Side-chain changes in a nanobody against a Pseudomonas carrier domain-containing protein

The target is a carrier domain-containing protein from Pseudomonas.

Target sequence, possibly one domain of the protein: MVDVVVMKQMIKLEIETVIVAILADKLVVDVDAVTSSARLVEDLGADSLNFLDIALEINCVLGIELPPEGLASIRNVEDLYRVVHQAIAQASV

Starting nanobody, numbered sequentially along the chain: QLQLVESGGGLVQAGGSMRLSCAASRNIVVNGVGWHRQAPGKQRELVAKIGLLTTDYADSVKGRFTISRDNTKNTVYLQMNSLKVEDTAVYYCAAATYNSDPLYWGQGTQVTVSS

Predicted complex (target, then binder):
Amino acid sequence: MVDVVVMKQMIKLEIETVIVAILADKLVVDVDAVTSSARLVEDLGADSLNFLDIALEINCVLGIELPPEGLASIRNVEDLYRVVHQAIAQASV
Amino acid sequence: QLQLVESGGGLVQAGGSMRLSCAASRNIVVNGVGWHRQAPGKQRELVAKIGLLTTDYADSVKGRFTISRDNTKNTVYLQMNSLKVEDTAVYYCAAATYNSDPLYWGQGTQVTVSS
Repeated sequence: MVDVVVMKQMIKLEIETVIVAILADKLVVDVDAVTSSARLVEDLGADSLNFLDIALEINCVLGIELPPEGLASIRNVEDLYRVVHQAIAQASV
Repeated sequence: QLQLVESGGGLVQAGGSMRLSCAASRNIVVNGVGWHRQAPGKQRELVAKIGLLTTDYADSVKGRFTISRDNTKNTVYLQMNSLKVEDTAVYYCAAATYNSDPLYWGQGTQVTVSS
């Protein structure tokens, strides 16, 4: 029973760690710069090609499909987490 | 729904090796997957777990068992080496997401280690 909770918490943290790694790689910034409040354009320097590249890499690495309607709402790293978590929740149905 | 089917169990002599497979009905990259076992008269226990980045093992199997996955086949494996009689149990595969309700369980596969 306790092991179930630990397994779930492990997965959530690992998903966010992977997102940070993808952002750092694609935007050529240090992982330390990729805070939850960091804005993708203003703070991390993303452009529209970066954003597409990031979304495609997330889909590939996590085996999911990010919904197009959710992508429009992304301004900062926390928004990206939320969209990814929502996509994962929908895929579990 | 996610469905899990275990296979690969059977009879093996102590000191032998065996590999268990857990085939999933869909992509399980974002699922935590664990192998559990239940010996007669005992409670089910987590043996090994694999996440996106990490693996972890019960102390009783460290160095002997290895969990791995092949995401192209939606399958998680448990390689069991240096088997002991006390490893005899029904082995179950279980999967979860961080925000899902109950774990998804397979039906189990029997592993019997003879002396």

Every structure here is modeled, and every statement about binding is a prediction drawn from the modeled interface, not a measurement.

The first mutant carries Y98->E + P102->E, both in the nanobody's CDR3, and is expected to be a stronger binder than the starting design. Y98 lies against target K8, K12, I15, H85 and I88, hydrogen bonding to both the side chain and backbone of H85. The smaller E98 keeps the contacts with K12 and H85 and the side-chain hydrogen bond, while E102 only grazes target V4. A negative charge may suit the lysines here, although the effects of the two mutations cannot be separated. This mutant becomes the current lead.

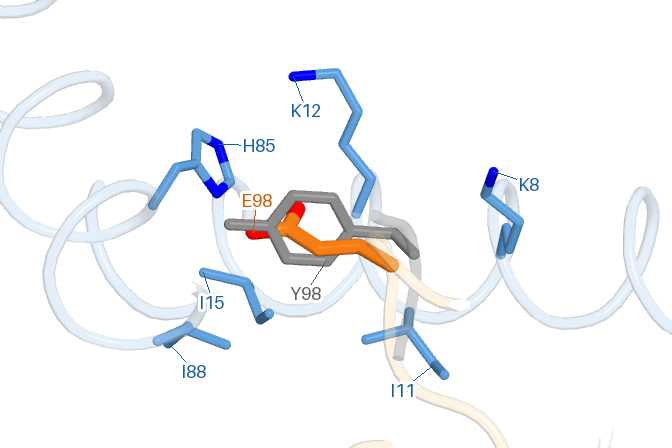
Y98->E is shown with the old side chain in gray, the new one in orange, and target residues including K12, H85 and I88 in blue. Dashes in these pictures mark polar contacts in a single prediction; the text goes by what most predictions agree on, which may be fewer bonds.

Adding G34->M in CDR1 is predicted to strengthen binding. Glycine, with no side chain, scarcely reaches target M7, whereas methionine rests against it. The flexible, nonpolar chain probably fills space that was empty, and this seems to outweigh the loss of contact between binder K49 and target M10 and between binder L52 and target V18. M34 joins the current lead.

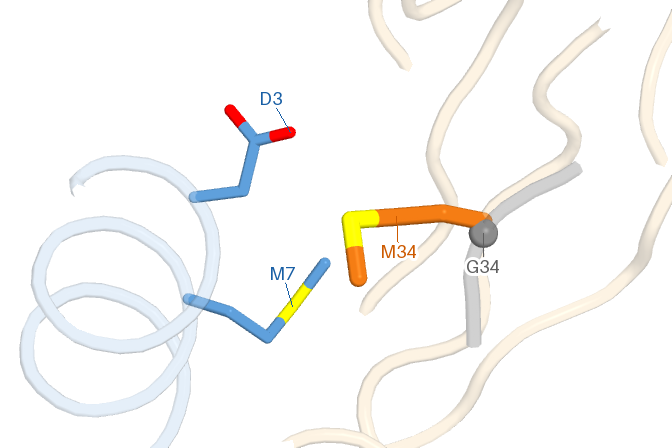
G34->M is shown beside target D3 and M7.

With V29->F + E98->Y, in CDR1 and CDR3, computed binding goes down. F29 keeps valine's contact with target L62 and extends to G63. The restored Y98 hydrogen bonds to target K8 and H85 but lacks glutamate's contacts with I11 and K12. Elsewhere, binder D101 gains a salt bridge to target K8, and framework H36 loses its hydrogen bond to target D3. The result fits a preference for glutamate at 98, though F29 may share the blame. Neither mutation is kept.

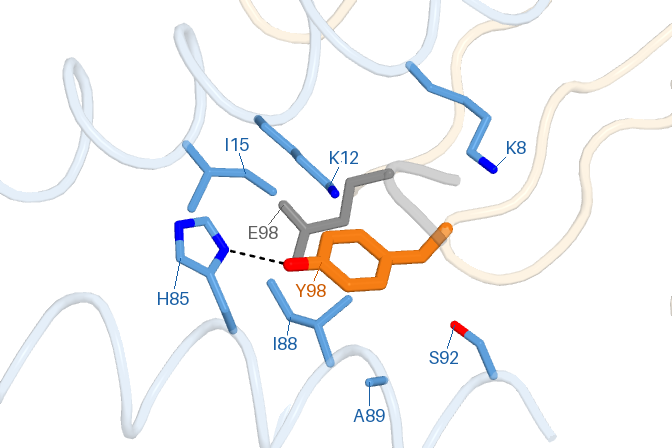
E98->Y is shown among target residues including K8, K12, H85 and I88.

The CDR1 mutation V30->R leaves predicted affinity about the same. Valine sits against target L62 and I88. Arginine preserves those contacts, reaches I64 and hydrogen bonds to the backbone of L62 and G63, while binder N27 loses its own bond to G63. That loss, along with the cost of drawing a charged group out of water, may cancel the gains. The current lead retains V30.

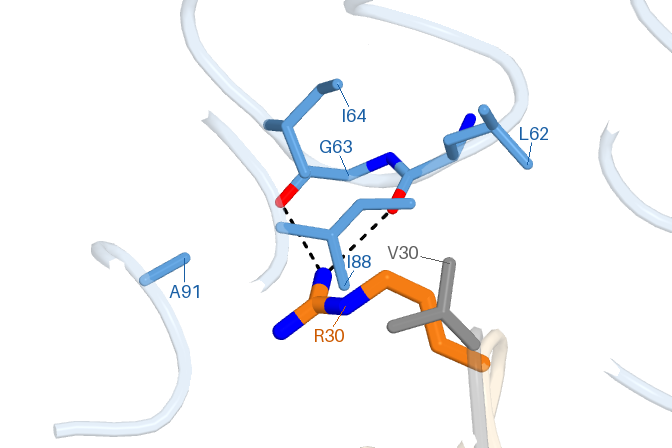
V30->R is shown with target L62, G63, I64, I88 and A91.

The mutant M34->Y + L103->W, altered in CDR1 and CDR3, is expected to be a much weaker binder. M34 touches target M7 and L103 touches target V4. Their replacements keep these partners and spread further, Y34 to target V2 and W103 to M7. However, binder H36 loses its bond to target D3, binder N27 its bond to target G63, and binder E98 its contact with target K12. Two large rings beside M7 may crowd the interface and shift the nanobody. Both are discarded.

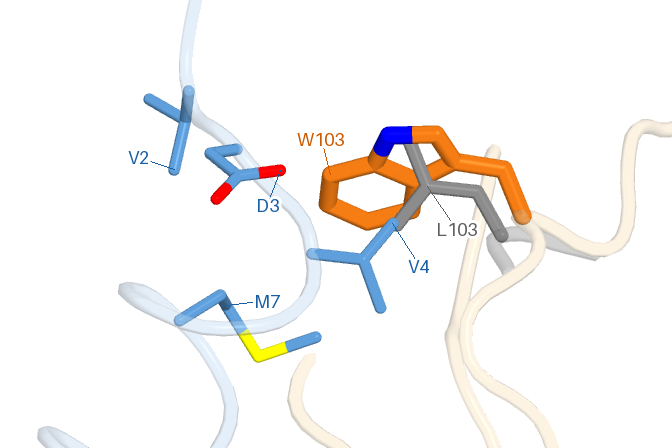
L103->W is shown next to target V2, D3, V4 and M7.

For V30->W + K49->W, in CDR1 and CDR2, predicted affinity is far lower. W30 adds target I64 and A91 to valine's contacts and hydrogen bonds to the L62 backbone. W49 touches target I11 as well as M7, which the lysine already reaches. Meanwhile, binder E98 loses both its contact with target K12 and its bond to H85, and the bond from binder H36 to target D3 disappears. The added bulk seems to displace useful polar interactions, and the current lead is unchanged.

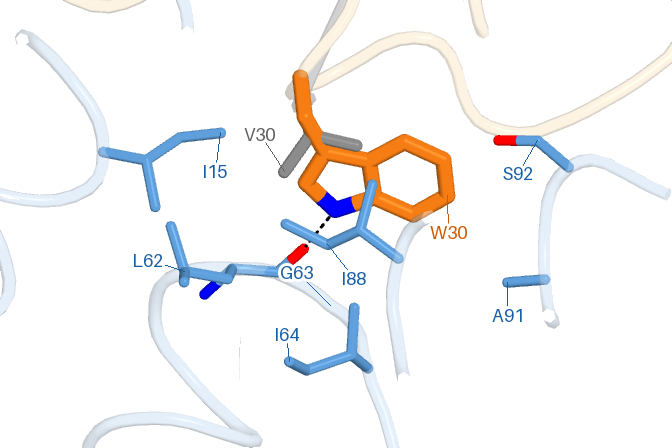
V30->W is shown among target residues including L62, I64, I88 and A91.

The predicted effect of A96->N, in CDR3, is negative. Alanine makes only light contact with target M7 and I11, while asparagine leans against target K8. Although binder N99 gains a hydrogen bond to target S92, the bonds to target D3 and G63 are lost, as is the contact of binder E98 with target K12. A larger, polar side chain probably fits poorly beside this nonpolar patch, so A96 stays.

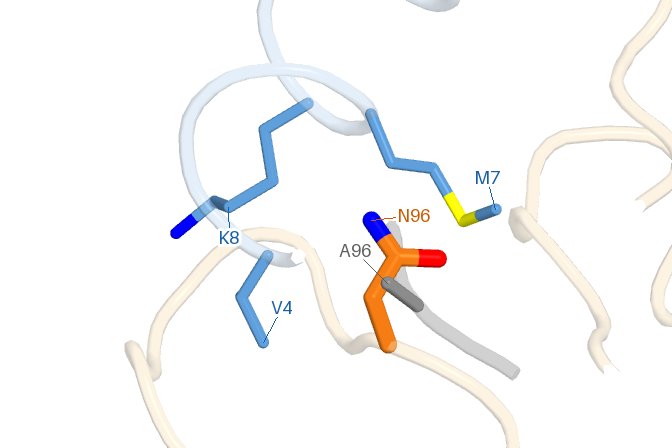
A96->N is shown with target V4, M7 and K8.

Reversing a CDR3 charge with E98->K is predicted to weaken binding greatly. Lysine still lies against target H85 and I88 and gains a backbone hydrogen bond to K8, but it gives up the bond to H85 and the contacts with I11 and K12. The nanobody's bonds to target D3 and G63 also vanish. Repulsion from target K8 and K12 is a likely cause. This single mutation shows that position 98 matters in its own right, and E98 is retained.

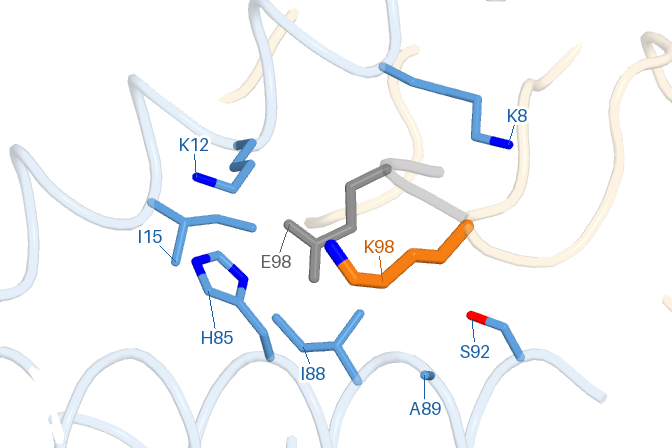
E98->K is shown among target residues including K8, K12, H85 and A89.

When L52->F + N99->I are introduced in CDR2 and CDR3, computed binding goes down sharply. F52 keeps leucine's interactions with target E14 and I15 and adds V18 and L62. I99 keeps asparagine's contact with target A89 and adds S92. These local gains come with losses elsewhere, as binder H36 parts from target D3 and binder E98 from target K12. Either mutation could be unsettling the fit, and neither is carried forward.

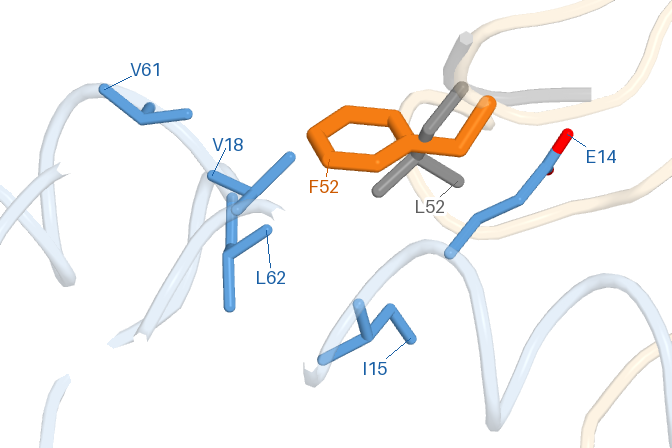
L52->F is shown with target E14, I15, V18, V61 and L62.

The single CDR2 mutation L52->D has a strongly negative predicted effect. Leucine nestles against target E14 and I15, whereas aspartate keeps only the backbone hydrogen bond to E14. Its neighbor in the binder, L53, loses its own backbone bond to E14. Placing a carboxylate beside a glutamate and a nonpolar surface probably brings repulsion while removing hydrophobic contact. The current lead keeps L52.

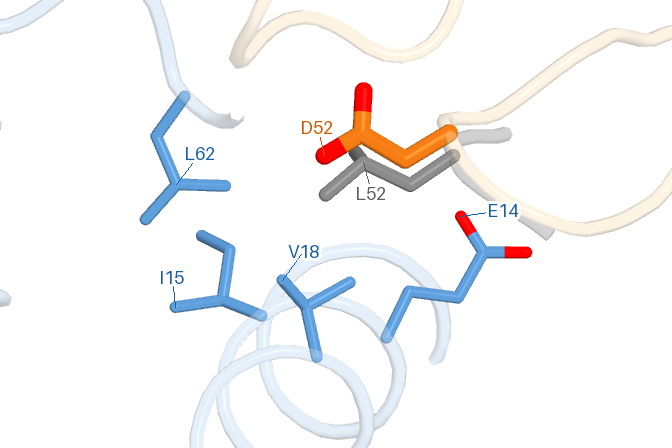
L52->D is shown beside target E14, I15, V18 and L62.

With D101->V in CDR3, computed binding is essentially unchanged. Aspartate only brushes target V4 and K8, and valine brushes V4 alone. Binder L52 also stops resting against target E14, with no evident penalty. Since an acidic and a nonpolar residue serve about equally, position 101 appears to contribute little. The mutation is not adopted.

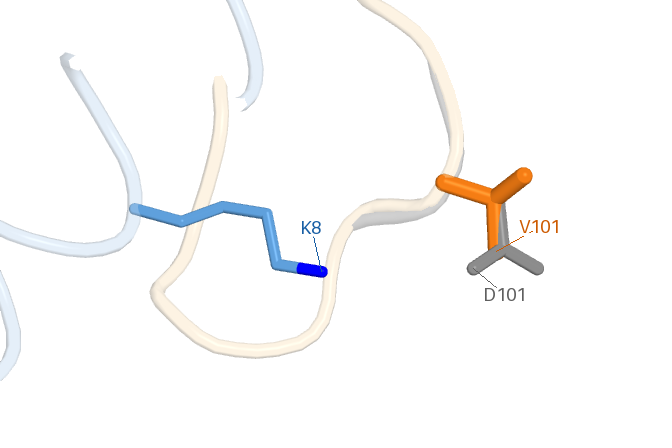
D101->V is shown near target K8.

The CDR1 mutant N31->Y is expected to be a stronger binder. Asparagine makes marginal contact with target I11, and tyrosine is similarly marginal against I11 and S92, so the direct contacts do not explain the gain. The effect may be indirect, because binder R26 now hydrogen bonds to the backbone of target A91. Y31 becomes part of the current lead, alongside M34, E98 and E102.

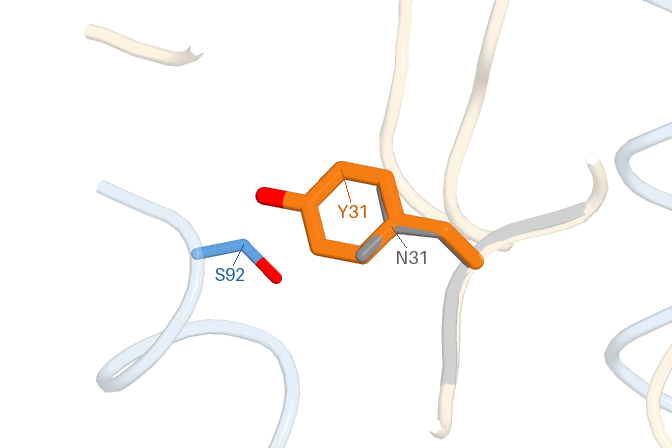
N31->Y is shown near target S92.

V30->R is now tried in the presence of Y31, and predicted affinity is lower. Arginine again hydrogen bonds to the backbone of target L62 and G63 and touches L62, I64 and I88. In this background, however, valine also reaches target I15, which arginine does not. Giving up that nonpolar contact may be why a previously neutral mutation now carries a cost. V30 remains.

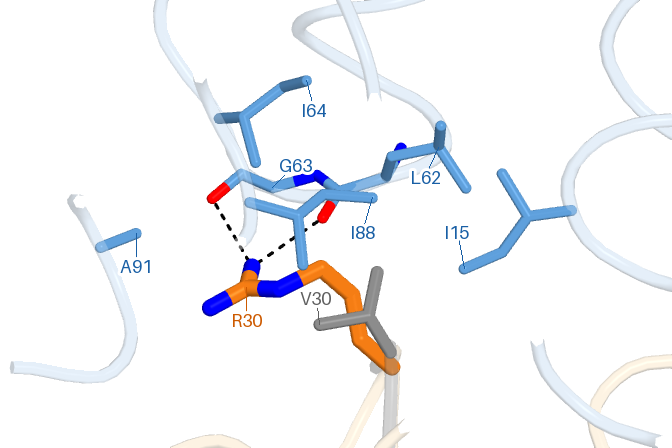
V30->R is shown among target residues including I15, L62, G63 and I88.

The predicted effect of T97->H, in CDR3, is neutral. Threonine lies at the fringe of target K8 and S92, and histidine settles more closely against S92. Contact with a small polar residue near the target's chain end probably buries too little surface to matter. The current lead keeps T97.

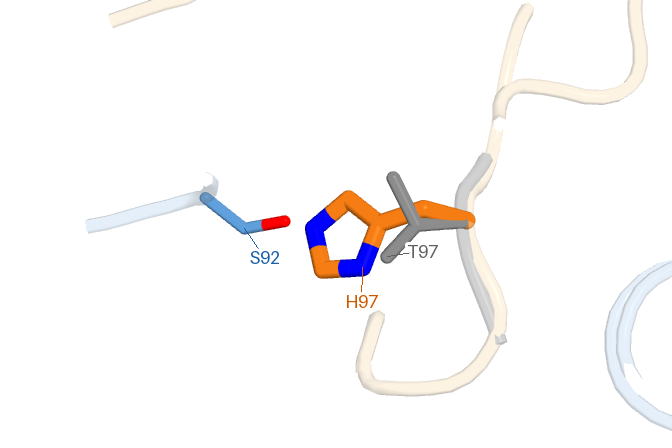
T97->H is shown beside target S92.

In the same loop, N99->Y is predicted to weaken binding. Asparagine touches target A89, and tyrosine adds contact with H85 and a hydrogen bond to its backbone. At the same time, binder E98 loses contact with target I88. The ring may be intruding on the site that its neighbor occupies, and the mutation is dropped.

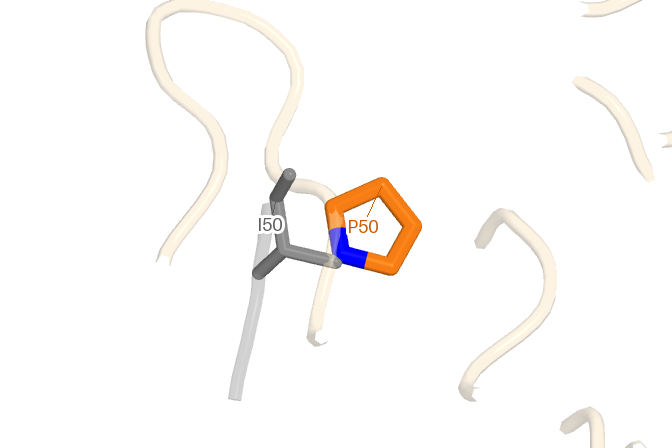
N99->Y is shown among target residues including H85, I88 and A89.

After I50->P in CDR2, predicted affinity is much lower. Isoleucine hardly meets target M10 and proline has no lasting target contact, so little is lost directly. Proline, however, restricts the backbone and lacks an amide hydrogen, which may distort the approach to the CDR2 loop. Consistent with this, binder L53 loses its backbone bond to target E14. Further away, binder R26 and V29 lose their holds on target A91 and L62, respectively. I50 is retained.

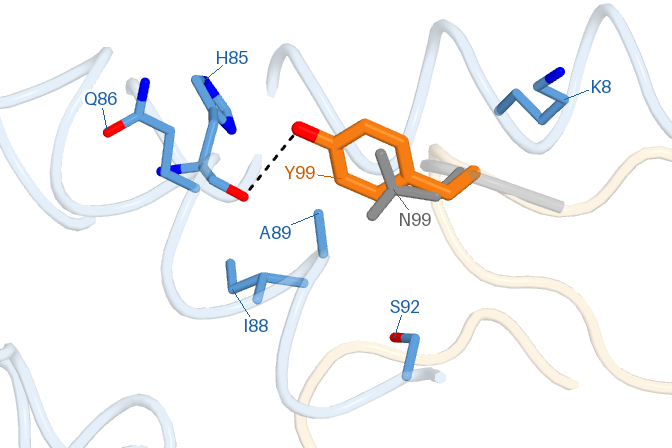
I50->P is shown with no target residue close enough to be drawn.

Combining G32->F + L103->D, in CDR1 and CDR3, makes computed binding go down. Glycine only skims target M7 and I11, while phenylalanine presses against both and against K8. Aspartate reduces leucine's firm contact with target V4 to a glancing one. Crowding at 32, lost hydrophobic contact at 103, or both could be responsible. The pair is not kept.

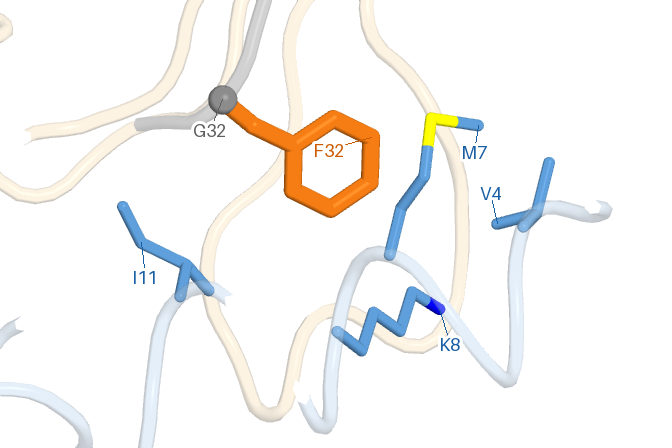
G32->F is shown with target V4, M7, K8 and I11.

The best design overall therefore carries N31->Y + G34->M + Y98->E + P102->E. It is expected to be a much stronger binder than the starting nanobody, and its interface is modeled with confidence.

Final sequence: QLQLVESGGGLVQAGGSMRLSCAASRNIVVYGVMWHRQAPGKQRELVAKIGLLTTDYADSVKGRFTISRDNTKNTVYLQMNSLKVEDTAVYYCAAATENSDELYWGQGTQVTVSS

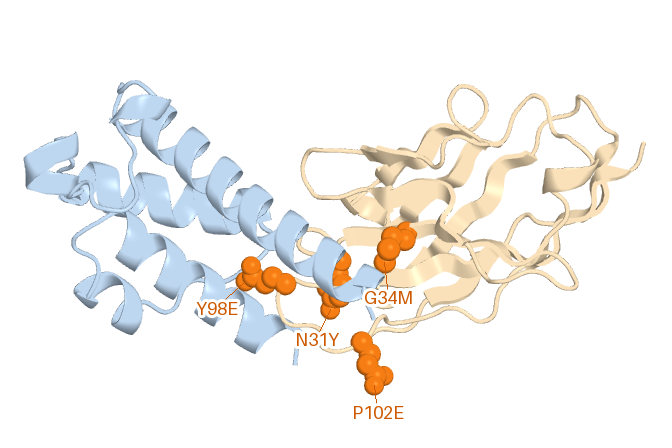
The whole final complex is shown with the target in pale blue, the binder in pale orange, and the side chains that differ from the start as orange spheres.

Against this largely helical site, the predictions favor nonpolar side chains of modest size. Binder V29 and V30 cover target L62, with V30 also reaching I15 and I88. Binder M34 and the small A96 meet target M7, binder L103 meets target V4, and binder L52 lies against target I11 and I15. Tyrosine is favored at binder position 31, perhaps indirectly, while the changes tried at 97 and 101 make little difference.

The predictions also favor preserving the polar anchors. Binder position 98 does best with glutamate, beside target K12 and hydrogen bonded to H85. The backbone of binder residues 52 to 54 and the side chain of T54 hold target E14, while binder H36 bonds to target D3 and binder R26 to the backbone of target A91.

The changes to avoid, by these predictions, are a positive charge at binder position 98, a negative charge at 52, proline at 50, asparagine at 96, tyrosine at 99 and, once Y31 is present, arginine at 30. Every double mutant that introduces an aromatic ring is also predicted to bind more weakly despite its new contacts, so the predictions favor filling space only where the existing interactions can stay in place.